Our target was ethylmalonyl-CoA decarboxylase, a tetrapod metabolic enzyme. The site was an exposed strand near the start of its chain, together with the surrounding helices and loops, and the binder was a 69-residue miniprotein. Nothing was tested at the bench: the structures and all effects on binding were computed.

Target sequence: MLFANQRLPLISVSLVQGKAIGGGAEICTACDFRLMTEESEIRFVHKHMGIVPGWGGASRLIQIIGPRQALKLLSSAQGIHPEHALSIGLADDILSSTADKAMEEAQTWISSYTKGPAETIRAIKKVVTSGREHALVDSLRKEKDIFGTVWGGPVHLQALSKVLKRN

Starting binder: EPEKPYAMIIPIPLDSEDDDIELNPDGDAVGTKYLVILKTERKGKRRTHYYNFSTARQVFEFLDELAKQ

The two are predicted to dock like this:
Amino acid sequence: MLFANQRLPLISVSLVQGKAIGGGAEICTACDFRLMTEESEIRFVHKHMGIVPGWGGASRLIQIIGPRQALKLLSSAQGIHPEHALSIGLADDILSSTADKAMEEAQTWISSYTKGPAETIRAIKKVVTSGREHALVDSLRKEKDIFGTVWGGPVHLQALSKVLKRN
Amino acid sequence: EPEKPYAMIIPIPLDSEDDDIELNPDGDAVGTKYLVILKTERKGKRRTHYYNFSTARQVFEFLDELAKQ
């Protein structure tokens, strides 16, 4: 239940425009990407309530930034500002716009990763998700299976016909 | 040309200064809302859906249901 969002067929992005605290910080780890505006902040405050993240936020944080950085953030409950988040790999970019323009900027940002045939993008995400969830041997097997779902398909054949016609 | 589906999730704290954010017993910020925007494609038809949630639990339950489809 708590981890099914990594298997969404859609590329996902969190846009942090203010403070993402506690469960909000956990939601940020559940997206494929994190974009932060200049005055935004992520904070894992669970320690102050005598708890740990309840929605899988610690496990996902470890996968994103590694166990040493994750322990620092969880044990200190410190505020994570955009440049710090970027430097440790928690944020993928810092948006310079105000809140109203940040949505438009984020939509432009994600377009570089979502353009192209939807089934190709879905297959790419499945491969990456499999690599996060499985040991290497199982991941390689699943990657081959996912490759087989798109090789020789209509999108692939259309791309080949364009290349051959130019030659 | 295929549609470009994605999901965007936006935590929105309610009108408060940084120092005034209260925590509930689960460690979540009181008054934070979550806007979820889904751009989807079904049988060549593009749709944009907006969902508002009041808790992180609601967001995770929603995402879990989506992943099962």

Each mutant was made from, and compared with, the incumbent, the best design up to that point. All mutations were in the binder.

## Mutant 1: I9P+L63D

Binder Ile9 made backbone hydrogen bonds with target Val13 and Leu15 and rested against Ile27 and Cys31, while binder Leu63 met target Asn5. The thing to know about I9P+L63D is that it was predicted to weaken the interaction severely. No reliable binding arrangement emerged. Proline lacks the amide hydrogen needed for strand pairing, a plausible cause, though the new charge may also have hurt.

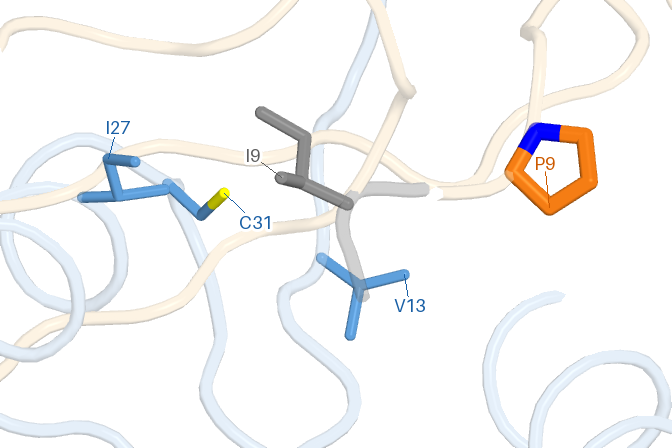
I9P near target Val13, Ile27 and Cys31, with the mutant laid onto the earlier pose; in close-ups the old side chain is gray, the new one orange and target residues blue. Each close-up shows one of several predicted models, with close polar atoms joined by dashes; some don't hold up in repeat predictions, and the text doesn't count them.

## Mutant 2: K4M+L66E

Binder Lys4 lay against target Thr114, and binder Leu66 against target Leu8. The predicted outcome of K4M+L66E was no real change in binding. The methionine reached target Thr114 and Lys115, while the glutamate only grazed Leu8 and Pro9. Either both positions were tolerant, or a gain offset a loss.

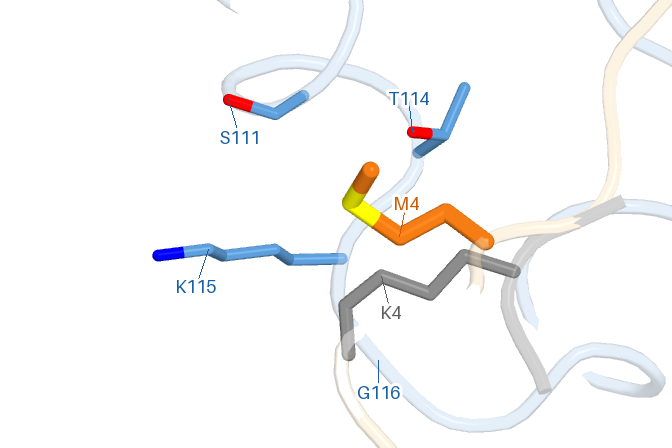
K4M beside target Thr114 and Lys115.

## Mutant 3: D28Q+A67Y

Binder Asp28 hydrogen-bonded to the backbone of target Gly23, and binder Ala67 nestled against target Arg7 and Leu8. Think of D28Q+A67Y as a predicted downgrade to binding. The glutamine lost the hydrogen bond, and the tyrosine kept only target Arg7, perhaps being too bulky to sit close. Either loss could have been responsible.

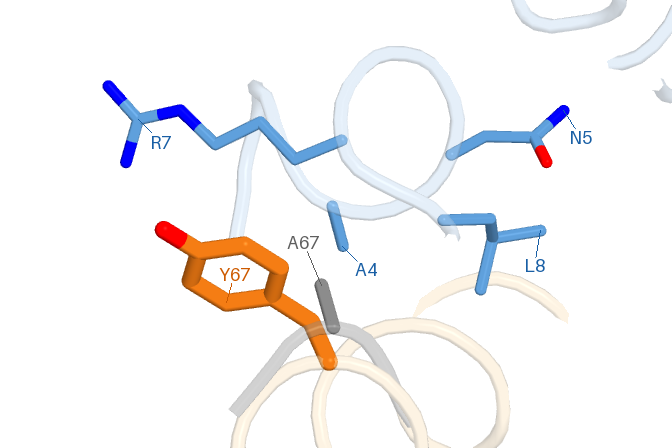
A67Y with target Arg7 and Leu8.

## Mutant 4: M8K

Binder Met8 sat among target Val13, Leu15 and Ala106. The thing to know about M8K is that it weakened the modelled interaction. The binder shifted, with Lys8 now beside target Leu10 and Ser12 and its backbone paired with Ile11 and Val13. That hydrophobic patch probably could not accommodate a charge.

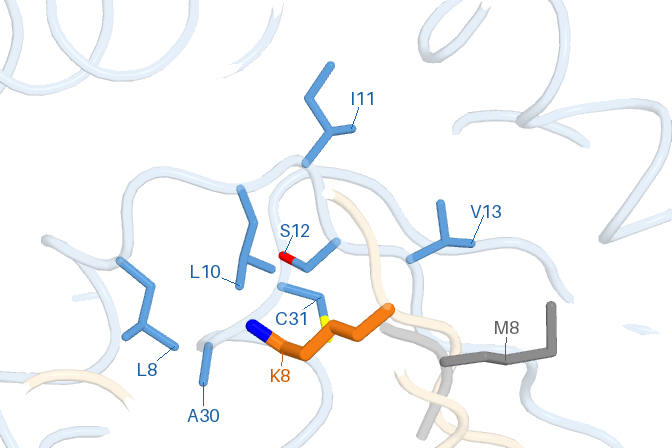
M8K with target Leu10, Ile11, Ser12 and Val13.

## Mutant 5: I10T

Binder Ile10 contacted target Leu15 and Met103. The outcome of I10T was a predicted loss of binding. Threonine only brushed target Leu15, and binder Ala7 lost its backbone bond to target Ile11. A smaller, polar side chain apparently covered these greasy residues too poorly to hold the strand down.

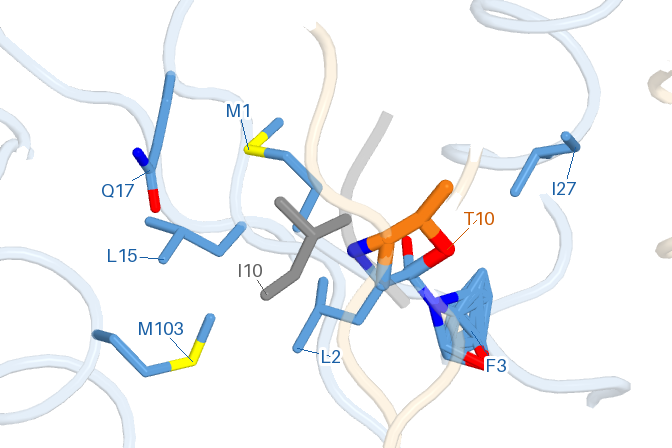
I10T near target Leu15 and Met103.

## Mutant 6: E41L

Binder Glu41, on the second strand, made only glancing contact with target Ala118. Think of E41L as a neutral mutation for predicted binding. Leucine found no lasting partner, so the added hydrophobicity presumably had nothing to act on.

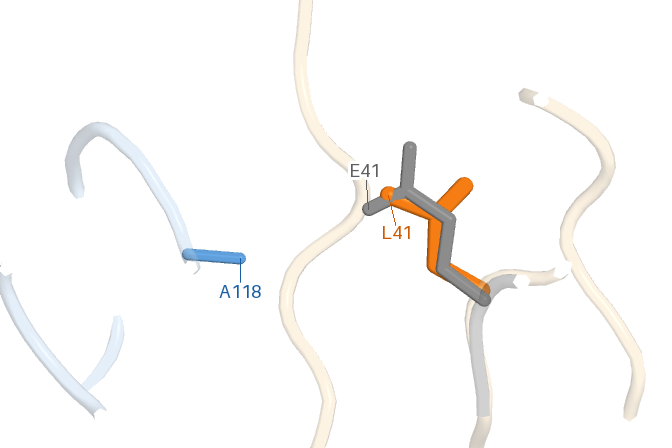
E41L near target Ala118.

## Mutant 7: L63M

Binder Leu63, on the helix, touched target Asn5. The thing to know about L63M is that it left the predicted interaction essentially alone. Methionine kept that contact and reached target Leu8 too. One flexible hydrophobic side chain seemed to serve about as well as the other.

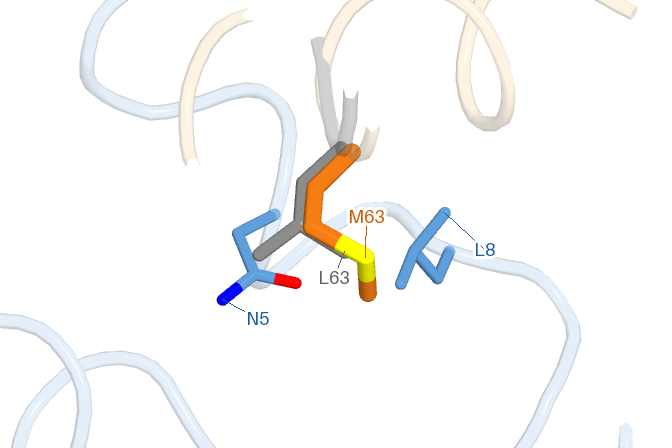
L63M with target Asn5 and Leu8.

## Mutant 8: F60L

Binder Phe60 was surrounded by target Glu26, Ile27, Ala30, Trp55 and Arg60. The computed outcome of F60L was no real change in binding. Leucine retained only target Ile27 and Trp55, which suggests that covering those hydrophobic side chains mattered more than having a ring.

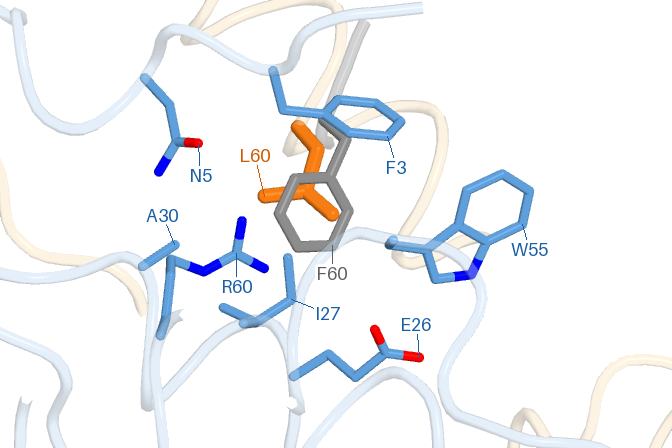
F60L among target Glu26, Ile27, Ala30, Trp55 and Arg60.

## Mutant 9: I12V+L35E

Neither binder Ile12, on the first strand, nor Leu35, on the second, had a consistent target contact. Think of I12V+L35E as a predicted upgrade to binding; it became the incumbent. The strand slid along the target, so that binder Val12 made backbone bonds with target Leu15 and Gln17 and touched Ala20. Binder Tyr6 now paired with target Ile11, and binder Pro5 bonded to target Arg122. The smaller valine may have suited this alignment, but Glu35, though still out of contact, could have helped indirectly.

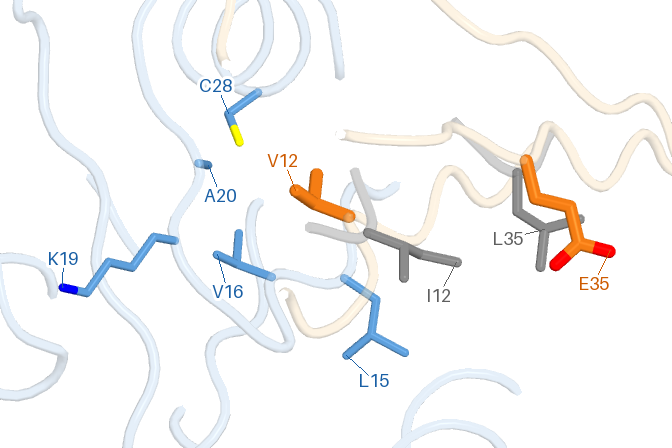
I12V+L35E, with the old binder laid onto the new pose, near target Leu15, Val16 and Ala20.

## Mutant 10: V12E+D28Q

Binder Val12 paired with target Leu15 and Gln17 and touched Ala20, while binder Asp28 now only skimmed target Ile21, Gly23 and Gly24. The thing to know about V12E+D28Q is that it sharply weakened the predicted interaction. Glu12 lost the pairing, Gln28 remained marginal, and the strand slipped back toward its original alignment. A charge in valine's hydrophobic spot was the likelier cause, although D28Q had also featured in an earlier loss.

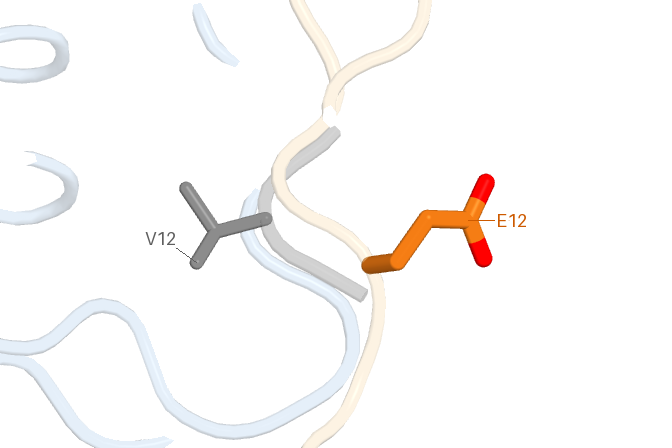
V12E, with the old binder laid onto the new pose and no target residue close enough to draw.

## Mutant 11: A7E

Binder Ala7 touched target Thr114. The outcome of A7E was a predicted gain in binding, and it was carried forward. Glutamate hydrogen-bonded to target Thr114 and also lay against Ile110. Its carbon stem and polar tip probably suited that mixed surface, outweighing some polar contacts lost elsewhere.

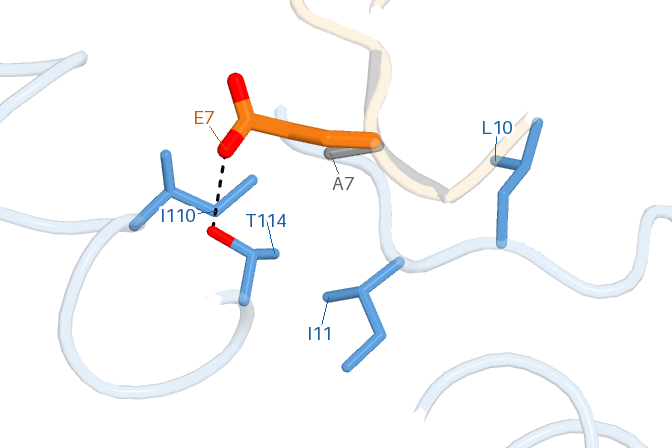
A7E with target Ile110 and Thr114.

## Mutant 12: P13R+R57E

Binder Pro13 made a backbone hydrogen bond to target Gln17 and touched Gly18, and binder Arg57 leaned on target Trp55. Think of P13R+R57E as an upgrade to modelled binding; both mutations joined the incumbent. Arg13 lay along target Gln17, Glu57 stayed on Trp55, and binder Leu14 and Ser16 gained backbone bonds to target Lys19. Removing proline may have let the strand pair further, but neither mutation was tried alone.

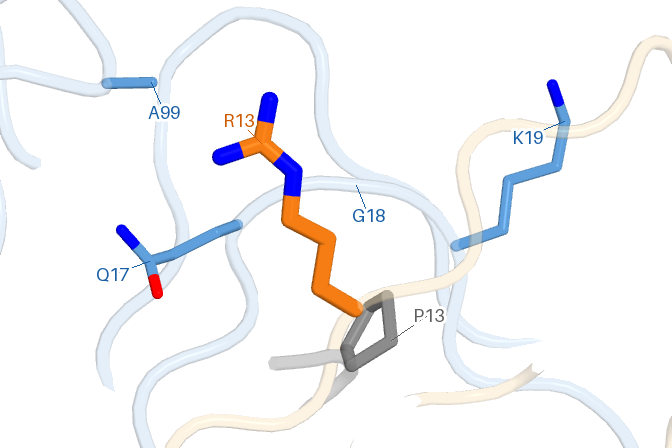
P13R near target Gln17, Gly18 and Lys19.

## Mutant 13: Y6W

Binder Tyr6 paired with target Ile11 through its backbone, and its ring met Thr114, Ala118 and Ile121. The thing to know about Y6W is that it hardly altered the predicted interaction. Tryptophan kept all of these and added target Arg122. There was apparently room for more bulk but little reward for it.

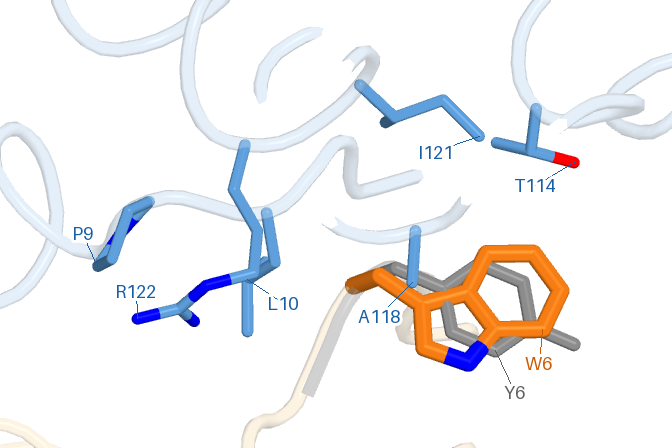
Y6W with target Thr114, Ala118, Ile121 and Arg122.

## Mutant 14: Y6V

This mutation replaced the same tyrosine, which lay against target Thr114, Ala118 and Ile121. The predicted outcome of Y6V was no real change in binding. Valine gave up target Thr114 but kept the other contacts, including the backbone bond to Ile11. A modest hydrophobic side chain seemed sufficient.

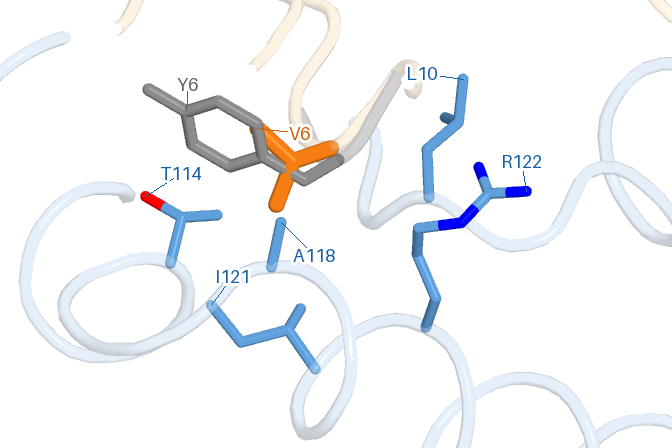
Y6V near target Thr114, Ala118 and Ile121.

## Mutant 15: A29P+F60H

Binder Ala29, in a loop, touched target Ile21, and binder Phe60 still contacted target Glu26, Ile27, Ala30, Trp55 and Arg60. Think of A29P+F60H as a downgrade to predicted binding. Proline kept its contact, histidine held only target Ile27 and Trp55, and binder Asp18 lost its salt bridge to target Lys19. Leucine had earlier managed with the same partners as histidine, so polarity or a stiffened loop was a likelier cause than reduced reach.

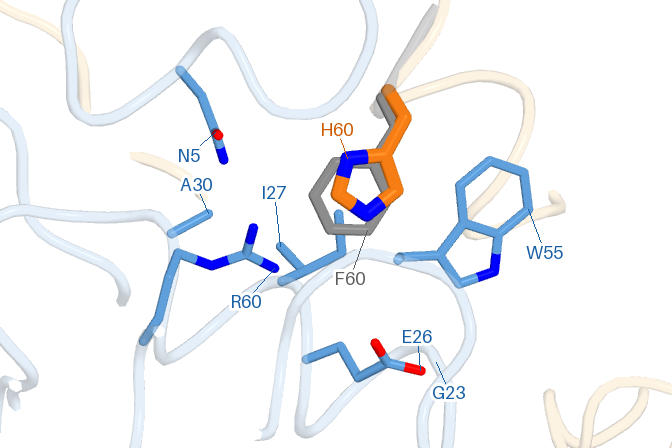
F60H among target Glu26, Ile27, Ala30, Trp55 and Arg60.

## Mutant 16: Y6N+V59E

Binder Tyr6 paired with target Ile11 and covered Thr114, Ala118 and Ile121, while binder Val59 touched target Ile27. The thing to know about Y6N+V59E is that it was predicted to weaken the interaction. Asparagine lost the pairing and made only faint contacts, and glutamate put a charge against target Ile27. Both brought polar groups to hydrophobic surfaces, so either might explain the loss.

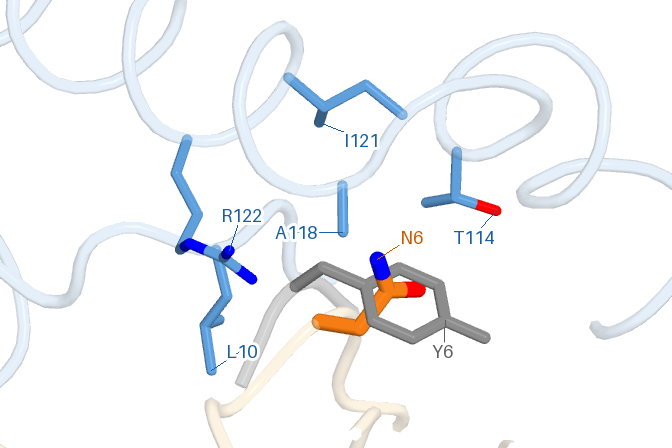
Y6N near target Thr114, Ala118 and Ile121.

## Mutant 17: I9F+A29L

Binder Ile9 now sat against target Val13, Met103 and Gln107, and binder Ala29 against target Ile21. The outcome of I9F+A29L was a large predicted loss of binding. Phenylalanine added target Ala106 and Ile110, and leucine kept Ile21, yet binder Leu14 and Ser16 lost their backbone bonds to target Lys19. Extra bulk at either position may have levered the end of the strand away.

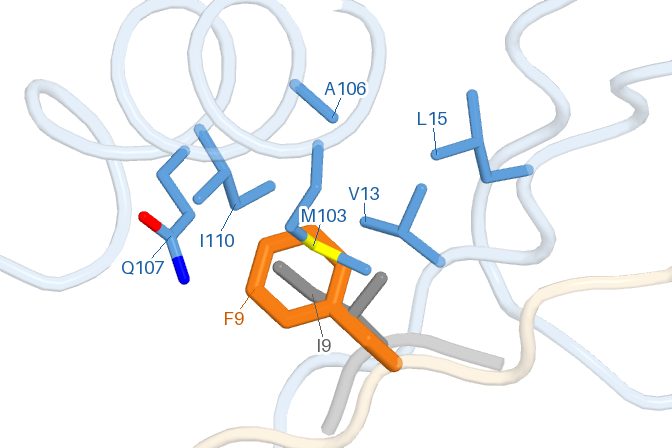
I9F among target Val13, Met103, Ala106, Gln107 and Ile110.

## Mutant 18: L23I+E61M

Binder Leu23 rested on target Val45 and Met49, whereas binder Glu61 had no regular partner. Think of L23I+E61M as neutral for predicted binding. Isoleucine kept the same contacts and methionine stayed out of the interface, which probably explains why so little changed.

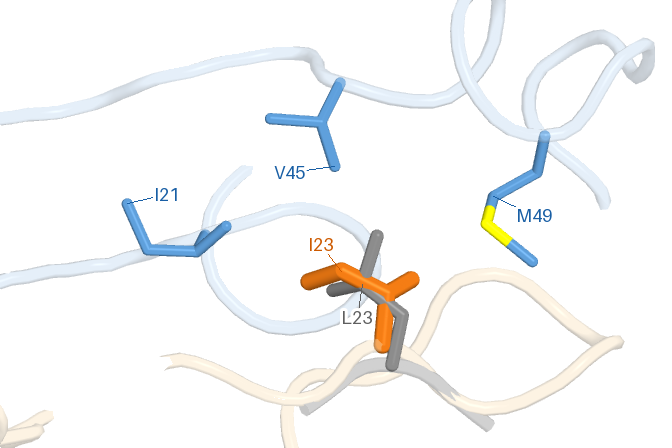
L23I with target Val45 and Met49.

## Mutant 19: V12W+F60V

Binder Val12 paired with target Leu15 and Gln17 beside Ala20, and binder Phe60 spanned target Glu26, Ile27, Ala30, Trp55 and Arg60. The thing to know about V12W+F60V is that it greatly weakened the modelled interaction. Trp12 kept its pairing and reached target Gly24, but the binder's backbone bonds to target Lys19 disappeared. Val60 lost target Ile27, touching only Leu2 and Trp55. Crowding at one position and underfilling at the other were both plausible causes.

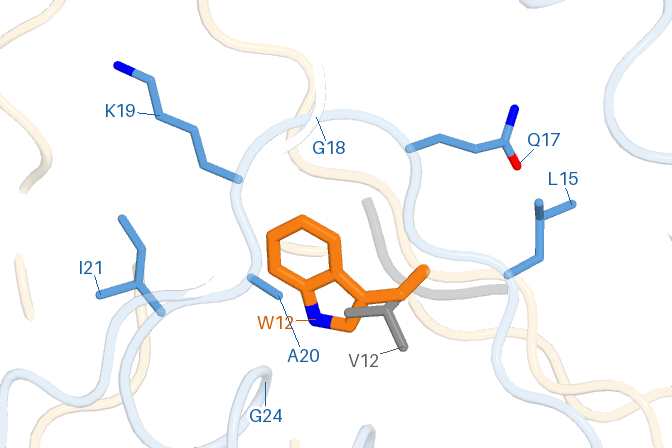
V12W near target Leu15, Gln17, Lys19, Ala20 and Gly24.

## What the target wants

The best design was mutant 12, carrying A7E+I12V+P13R+L35E+R57E. It was predicted to bind far better than the start, with a confidently modelled interface.

Final binder: EPEKPYEMIIPVRLDSEDDDIELNPDGDAVGTKYEVILKTERKGKRRTHYYNFSTAEQVFEFLDELAKQ

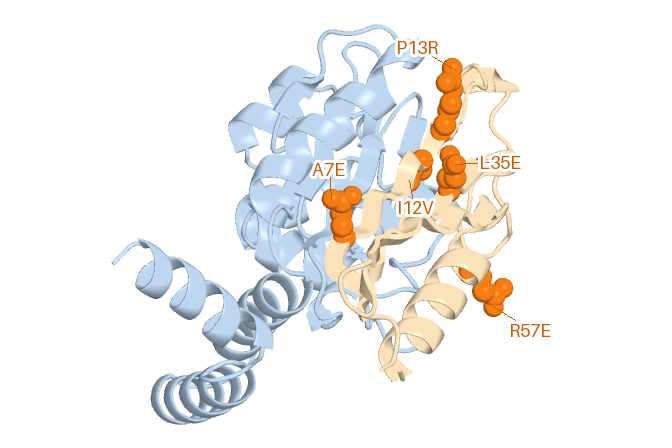
The final complex, with the target pale blue, the binder pale orange and side chains that differ from the start as orange spheres.

Above all, the predictions favored a long backbone pairing, with binder positions 6, 8, 10, 12 and 14 running along the target from Ile11 to Lys19. They favored hydrophobic side chains at binder positions 8 and 10, though these were probed only before the strand slid, along with isoleucine at 9 and a compact valine at 12. Binder position 6 accepted hydrophobic residues small or large, and position 7 gained from a glutamate bonding to target Thr114. Arginine at binder position 13 and glutamates at 35 and 57 came in through paired mutations, so their individual worth remained unknown.

Beyond the strand, the predictions favored phenylalanine or leucine at binder position 60, covering target Ile27 and Trp55, with hydrophobic support at binder positions 23, 59 and 63. They argued against proline within the paired strand, polar or charged groups on hydrophobic patches, and bulky replacements at binder positions 9 and 12, though much of that evidence came from double mutants. Extra side-chain contacts did not rescue predicted binding when backbone pairing was lost.